Q: The target is a cold-shock protein from Sphingomonas: MANFGKITTFDVAKGAGMIQPEKGGNPLRFERSALKWDRSDDPSADQRLTYDDGKDANGNACAVNVQPT

The starting antibody Fv, numbered sequentially along each chain, is: VH: EVQLQESGPGLVQPSQSLSITCTVSGFSLTKSSIHWVRQSPGKGLEWLGVIDADGDTTYNAAFISRLSISKDNSKSQVFFKMNSLQTNDTAIYFCVRRDGLDVPIVYWGQGTLVTVSA VL: DVLMTQTPLSLPVSLGDQASISCRSSQTYVDPDFPALLEWYLQKPGQSPKLLIYKTSNRASGVPDRFSGSGSGTDFTLKISRVEAADLGVYYCFQRWQLPYTFGGGTKLEIK

Computed backbone of the complex, before any changes:
């Protein structure tokens, strides 16, 4: 099953953002490197995206393989 | 100057559908999201849903079975349709521009009153 | 859904008073790097809501520094240090950290 979420925060200096799962629950952090971005533009506010569940280097839940829908 | 203006029917009979057009100027629908919010005496402000810059929608689950949002970027218009209206759907309906992932840009339309009455 | 409870419902003041408005959420979101996406809006009579505060404590452009927001966890506060006539109206908090986004019930700031 695909995971769908909305991007609502992206901090260029931190190179990180947050995705809100459409299925509910806490927002998930994602790093810039998780963006699988074949487009020439940056994500826009409230953009709907797909992602996979992952874990960061500390074992905390995060979003990976973040893509346009 | 950024403007959003809602245009709706005013009066709707129960069980009928509501259609509202939000016409925008001063920004591009290809770079901003448009949220829909309504305001009623009984329930205050309620968030209904959003259409993003790419045209994808997310709806409040309480409304998803009867709500559809779409847009025409070339006409600078966003379309709101809600089916099966009841008297408790009487409200002022707003379209709201949102942009910016760090510092938000937020503009509300003036709102359009929709009264659902037999 | 995240329930947002505002108190008081009505806040009568004299011009020049300090005002304090509370918003409490039924759920919280905490991240070490990203503040809660909590906003405050003012709706003046006959007008649409206008953004005052975003990300809990940041003033929107053009908002005077006599408005300040604070909070953590489930408890959020908007303070107005010297109420002016232009500040009268209904204040709403709005959470957008969890779908569906939800508003508080409003606090009417009015003259005694």
């Amino acid at each position: 099953m695909a995971n769908f979420g909305k991007i609502t925060t992206f901090d260029v200096a931190k190179g990180a953002g947050m995705i809100q799962p459409e299925k509910g629950g806490n927002p998930l952090r994602f790093e810039r490197s998780a963006l699988k971005w074949d487009r020439s533009d940056d994500p826009s506010a409230d953009q709907r995206l797909t992602y996979d569940d992952g874990k960061d280097a500390n074992g905390n839940a995060c979003a990976v393989n973040v893509q346009p829908t | 100057e950024v403007q959003l203006q809602e245009s709706g029917p005013g009066l709707v009979q129960p069980s009928q559908s509501l259609s509202i057009t939000c016409t925008v100027s001063g920004f591009s629908l290809t770079k901003s999201s448009i949220h829909w919010v309504r305001q009623s005496p009984g329930k205050g402000l309620e968030w209904l849903g959003v259409i993003d810059a790419d045209g994808d929608t997310t709806y409040n689950a309480a409304f998803i079975s009867r709500l559809s949002i779409s847009k025409d970027n070339s006409k600078s218009q966003v379309f709101f349709k809600m089916n099966s209206l009841q008297t408790n759907d009487t409200a002022i309906y707003f379209c709201v521009r949102r942009d910016g992932l760090d510092v938000p840009i937020v503009y509300w339309g003036q709102g359009t009153l929709v009264t659902v009455s037999a | 859904d995240v329930l947002m409870t505002q108190t008081p419902l009505s806040l009568p003041v004299s011009l020049g008073d300090q005002a304090s408005i509370s918003c409490r959420s039924s759920q919280t979101y905490v991240d070490p790097d990203f503040p809660a996406l909590l906003e405050w809006y003012l709706q003046k009579p006959g007008q649409s809501p206008k953004l005052l505060i975003y990300k809990t404590s940041n003033r929107a452009s053009g908002v005077p520094d006599r408005f300040s927001g604070s909070g953590s966890g489930t408890d959020f506060t908007l303070k107005i240090s010297r109420v002016e006539a232009a500040d009268l109206g209904v204040y709403y908090c709005f959470q957008r950290w969890q779908l569906p986004y939800t508003f508080g019930g409003g606090t009417k700031l009015e003259i005694k």

A: All structures and changes in binding here are predictions, not measurements.

Q: VH L101 packs against target I7 to F10 and P43 to A45, and VL D33 salt-bridges target R29. Would VH L101T + VL D33Q bind less well than the start?

A: Yes, far less well in the prediction, with no reliable pose. Shrinking the leucine and removing the charge may both cost contacts.

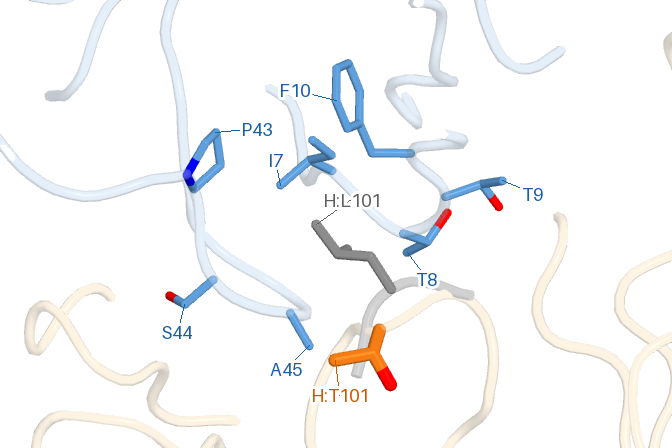
VH L101T overlaid on the earlier pose near target F10 and P43, with the old side chain gray, the new orange and target residues blue. Each close-up shows one of several predicted models, with close polar atoms joined by dashes; the description keeps to bonds found in a majority of the models.

Q: VH S33 hydrogen-bonds to target D46, and VH T58 to target K6 and E22. Does VH S33I + VH T58S damage the interface?

A: Yes, predicted binding suffers greatly, and no convincing complex forms. Isoleucine lacks serine's hydrogen-bonding hydroxyl, though either replacement could be responsible.

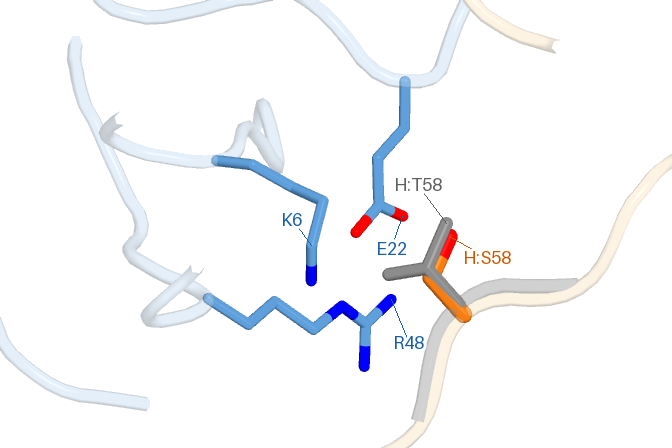
VH T58S overlaid on the earlier pose beside target K6 and E22.

Q: VH D52 hydrogen-bonds to target R48's backbone, and VH D54 salt-bridges target R39. Does VH D52I + VH D54S hold on more tightly?

A: Seemingly not; its modelled grip loosens sharply, and its placement is uncertain. Removing both acids may leave these arginines poorly matched.

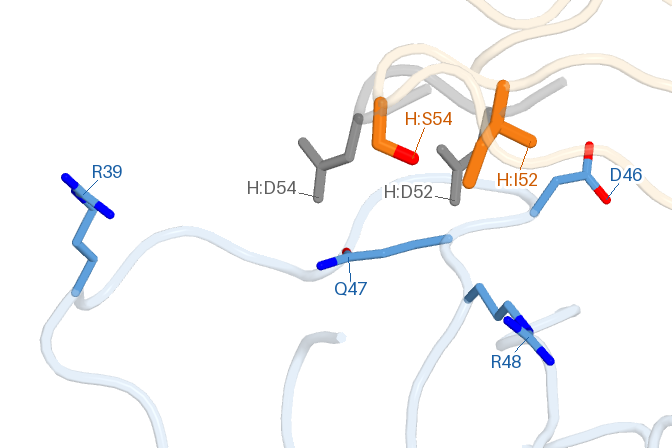
VH D52I + VH D54S near target R39, Q47 and R48.

Q: VL D31 grazes target M18 and R29, while VL F34 lies against target T9, D11 and A16 to M18. Is binding better with VL D31E + VL F34Y?

A: No, it is predicted to be much worse, without a dependable pose. Tyrosine's hydroxyl may not fit where phenylalanine packs.

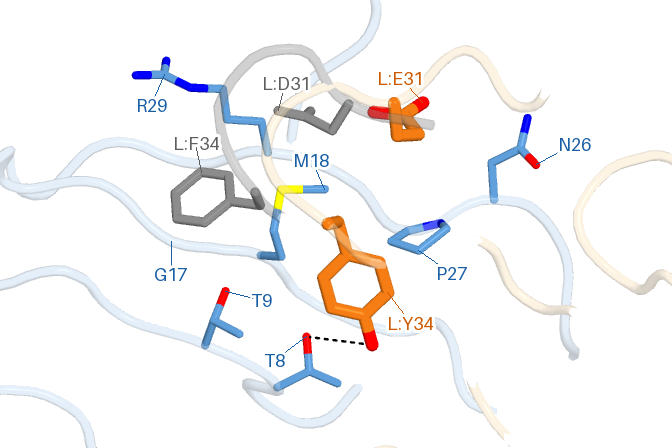
VL D31E + VL F34Y near target T9, M18 and R29.

Q: VH G100 brushes target A45, and VL Y29 rests on target M18 and P27. Does VH G100V + VL Y29D tighten or loosen the modelled complex?

A: It loosens it greatly, leaving no clear arrangement. Valine may restrict the loop, and aspartate may suit those nonpolar partners poorly.

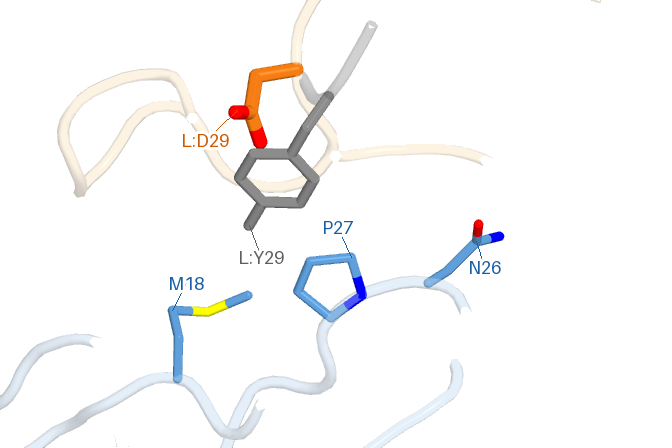
VL Y29D beside target M18 and P27.

Q: VL Q98 grazes target Q20 and G25, and VL Y101 packs against and hydrogen-bonds to target Q20. If built, would VL Q98T + VL Y101Q beat the start?

A: Most likely, yes; predicted binding improves, making this the working design. Both new residues hydrogen-bond to target Q20, VL T98 through its backbone. Smaller side chains may seat CDR-L3 better, although VH D54 loses its salt bridge.

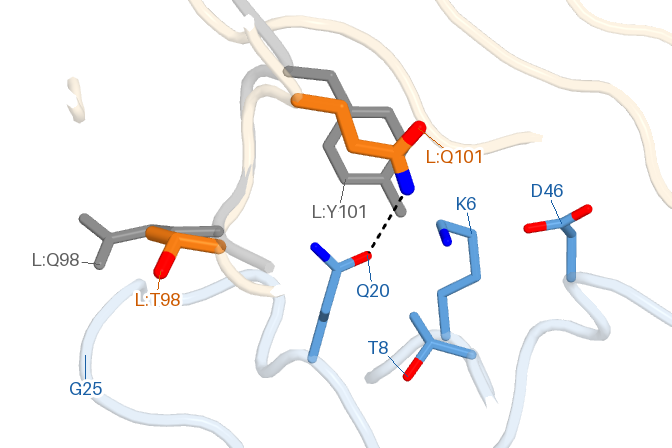
VL Q98T + VL Y101Q around target Q20 and G25.

Q: VH S33 bonds to target D46, and VL T98 to target Q20. Would VH S33D + VL T98Q bind less well than the working design?

A: Yes, far less well in the model, with no trustworthy pose. The aspartate probably repels target D46, and the reversion may also cost something.

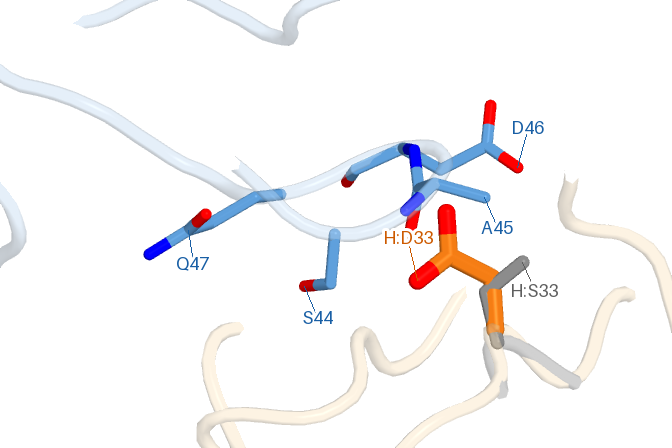
VH S33D overlaid on the earlier pose beside target D46.

Q: VH R98 lightly touches target A45 and D46, and VL Y29 now rests on target P27. Does VH R98Y + VL Y29F damage the interface?

A: Yes, predicted binding suffers badly. VL F29 packs against target M18 and P27, but VL Q101 loses its bond to target Q20. Removing a positive charge near target D46 may contribute.

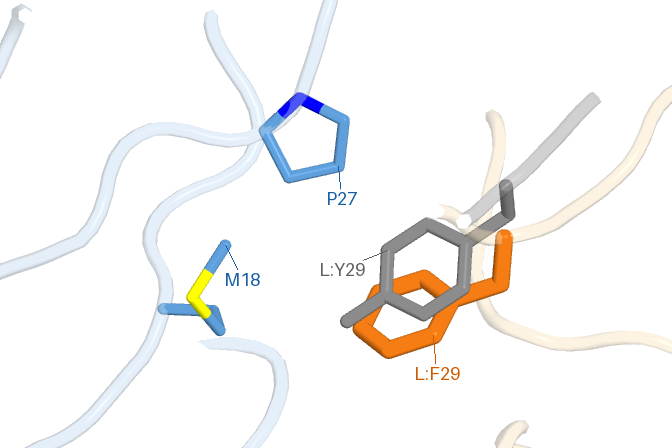
VL Y29F beside target M18 and P27.

Q: VH D102 brushes target F10, and VL Y29 still meets target P27. Does VH D102G + VL Y29F hold on more tightly?

A: Seemingly yes, by prediction, and it becomes the working design. VH G102 only skims target F10, and VL F29 has no lasting contact. Elsewhere, VL K55 bonds to target T9 and VL D31 packs against target M18, so the benefit may be indirect. VL Y29F also appears in a much poorer variant, so it does not guarantee a gain.

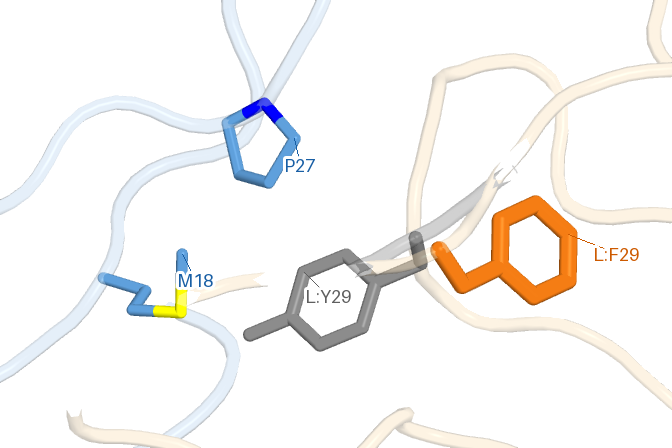
VL Y29F with target M18 and P27.

Q: VH G100 grazes target A45, while VH L101 packs between the target stretches around F10 and P43. Is binding better with VH G100P + VH L101Q?

A: No, computed binding is far worse. The pose shifts, and VH Q101 keeps no stable contact. Glutamine may be too polar here, and proline may distort CDR-H3.

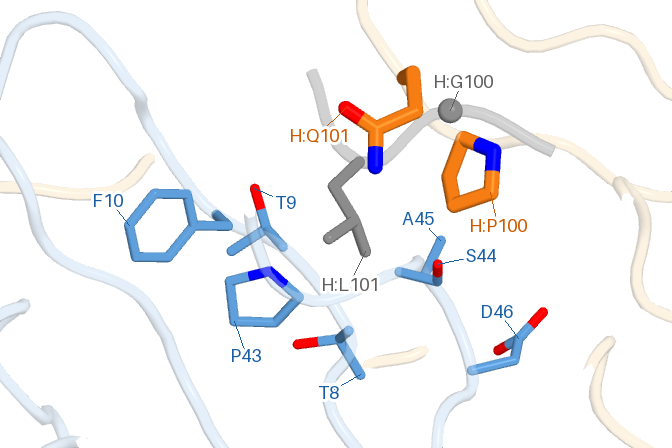
VH G100P + VH L101Q near target F10, P43 and A45.

Q: VH D99 skims target A45, and VL F34 covers target T9 and A16 to M18. Does VH D99E + VL F34Y tighten or loosen the modelled complex?

A: It loosens it severely, with no credible pose. Both variants containing VL F34Y fare badly, which casts suspicion on the hydroxyl without isolating it.

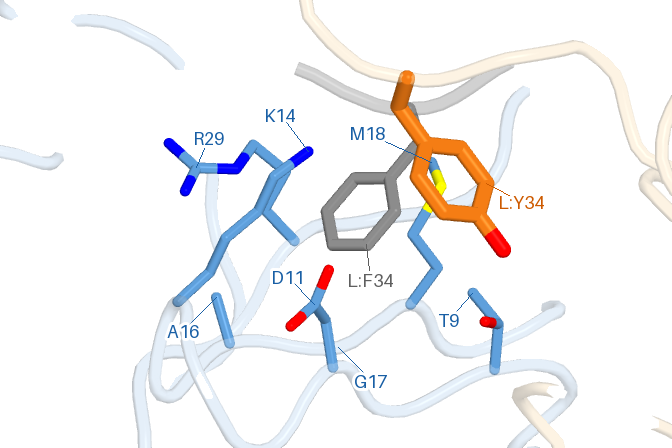
VL F34Y overlaid on the earlier pose near target T9, G17 and M18.

Q: VH G100 sits by target A45, and VH L101 reaches target P43 and S44. If built, would VH G100K + VH L101V beat the working design?

A: Probably not; it is predicted to fall short. VH K100 hardly engages the target. VH V101 still packs against target I7 to F10 but misses P43 and S44, plausibly because valine is shorter.

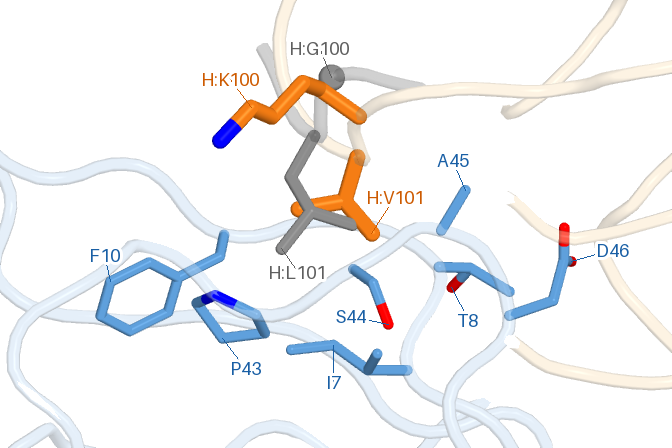
VH G100K + VH L101V near target F10, P43 and A45.

Q: VH D52 bonds to target R48's backbone, and VL T98 to target Q20. Would VH D52L + VL T98V bind less well?

A: Yes, far less well in the prediction. VH L52 packs against target K6 and Q47, but both bonds vanish, as does VH H35's bond to target D46. Nonpolar packing seems a poor substitute.

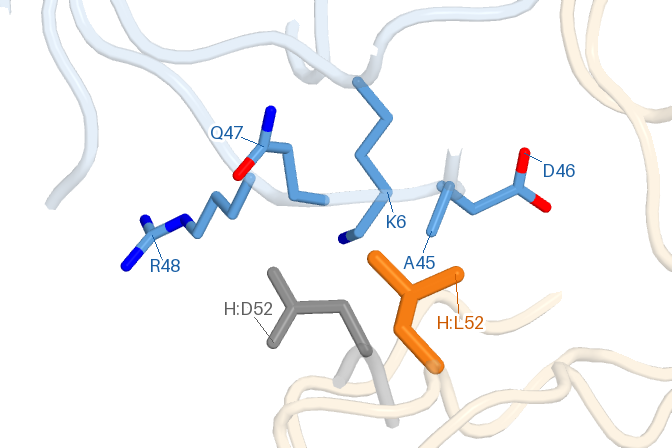
VH D52L among target K6, Q47 and R48.

Q: VH L101 packs against target I7 and F10, and VL R96 salt-bridges target D46. Does VH L101R + VL R96T damage the interface?

A: Yes, expected binding suffers greatly, and the pose is unresolved. The pair probably puts charge into a nonpolar contact while depriving target D46 of a partner.

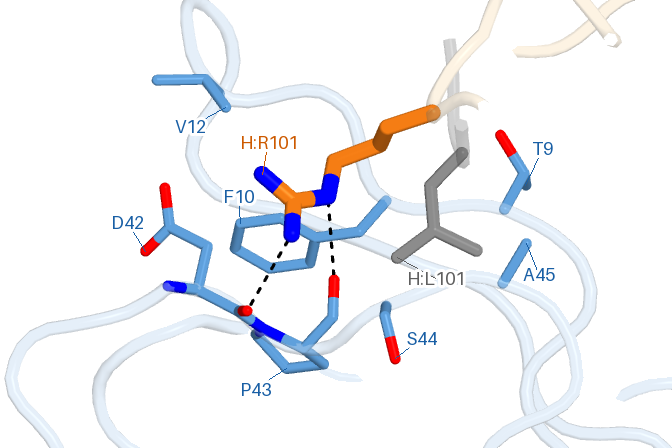
VH L101R near target F10, D42 and P43.

Q: VH D54 hydrogen-bonds to target Q47, and VL L99 lies against target Q20 and E22. Does VH D54Y + VL L99E hold on more tightly?

A: Seemingly yes; modelled binding improves, and both replacements enter the working design. VH Y54 packs against target R39 and Q47, while VL E99 keeps leucine's contacts and salt-bridges target K6. Aromatic packing and charge pairing may both help.

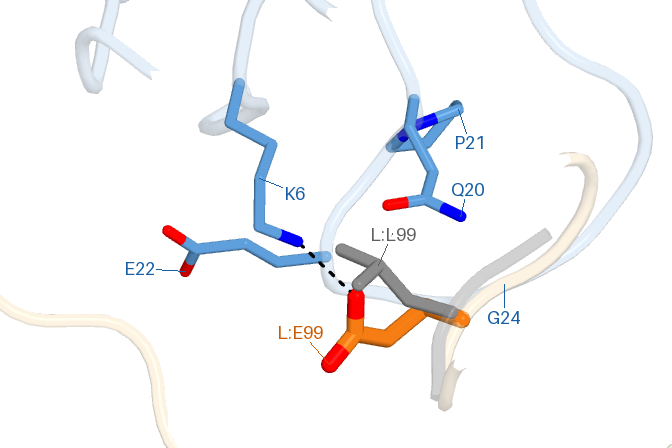
VL L99E beside target K6, Q20 and E22.

Q: VH D52 bonds to target R48's backbone, and VH L101 supplements its packing with backbone bonds to target T9 and F10. Is binding better with VH D52A + VH L101W?

A: No, it is predicted to be worse. VH A52 meets target D46 and VH W101 covers leucine's patch, but those hydrogen bonds disappear. Alanine lacks the carboxylate, and tryptophan's bulk may displace the loop backbone.

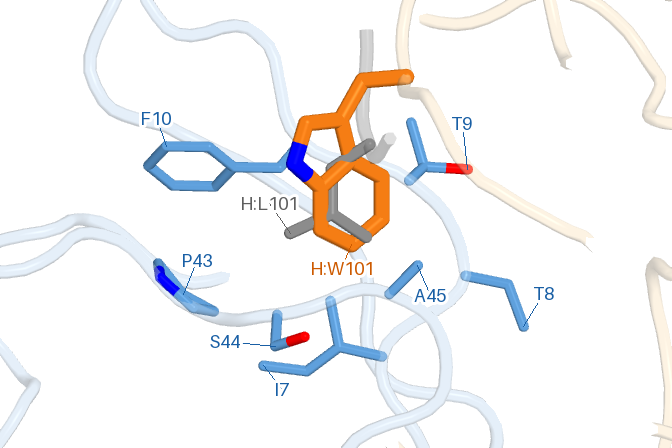
VH L101W near target T9, F10 and P43.

Q: VL P32 has no consistent contact, while VL D33 bonds to target K14 and pairs with target R29. Does VL P32I + VL D33R tighten or loosen the modelled complex?

A: It loosens it drastically, leaving the placement unclear. Arginine probably repels those basic residues, and losing proline may reshape CDR-L1.

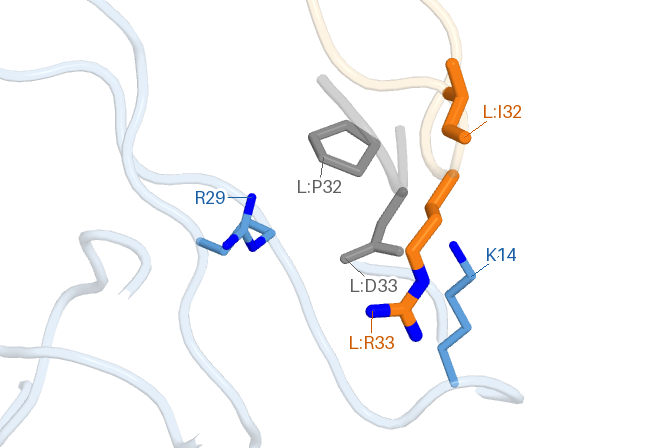
VL P32I + VL D33R overlaid on the earlier pose near target K14 and R29.

Q: Which design is best overall?

A: The one carrying VH D54Y + VH D102G + VL Y29F + VL Q98T + VL L99E + VL Y101Q, predicted to bind far better than the start: VH: EVQLQESGPGLVQPSQSLSITCTVSGFSLTKSSIHWVRQSPGKGLEWLGVIDAYGDTTYNAAFISRLSISKDNSKSQVFFKMNSLQTNDTAIYFCVRRDGLGVPIVYWGQGTLVTVSA VL: DVLMTQTPLSLPVSLGDQASISCRSSQTFVDPDFPALLEWYLQKPGQSPKLLIYKTSNRASGVPDRFSGSGSGTDFTLKISRVEAADLGVYYCFQRWTEPQTFGGGTKLEIK

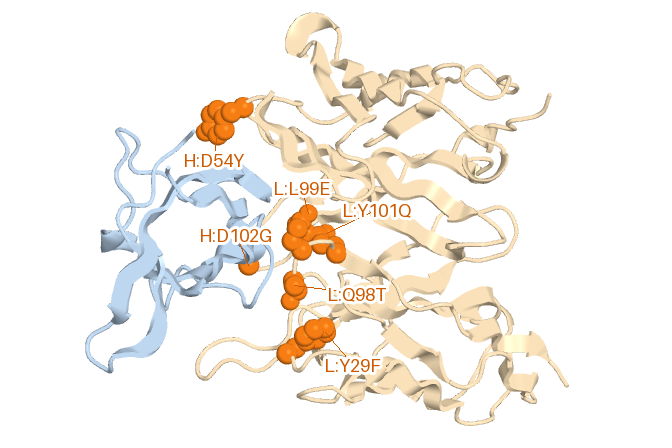
The final complex, with the target pale blue, the binder pale orange and changed side chains as orange spheres.

Q: What does this target want from a binder?

A: The predictions favor nonpolar anchors surrounded by matched polar groups. Leucine at VH 101 spans target I7, F10 and P43 while keeping its backbone bonds, and phenylalanine at VL 34 covers target A16 to M18.

Target D46 takes hydrogen bonds from VH S33 and VH H35 and a salt bridge from VL R96. Acids suit VH 52, VL 33 and VL 99, facing target R48's backbone, R29 and K6 respectively. VL T98 and VL Q101 bond to target Q20, and VH Y54 adds aromatic packing against target R39.

Because the replacements come in pairs, individual effects remain inferences. Still, the predictions favor avoiding polar or differently sized residues at VH 101, tyrosine at VL 34, nonpolar residues at VH 52, and like charges beside target D46 or R29.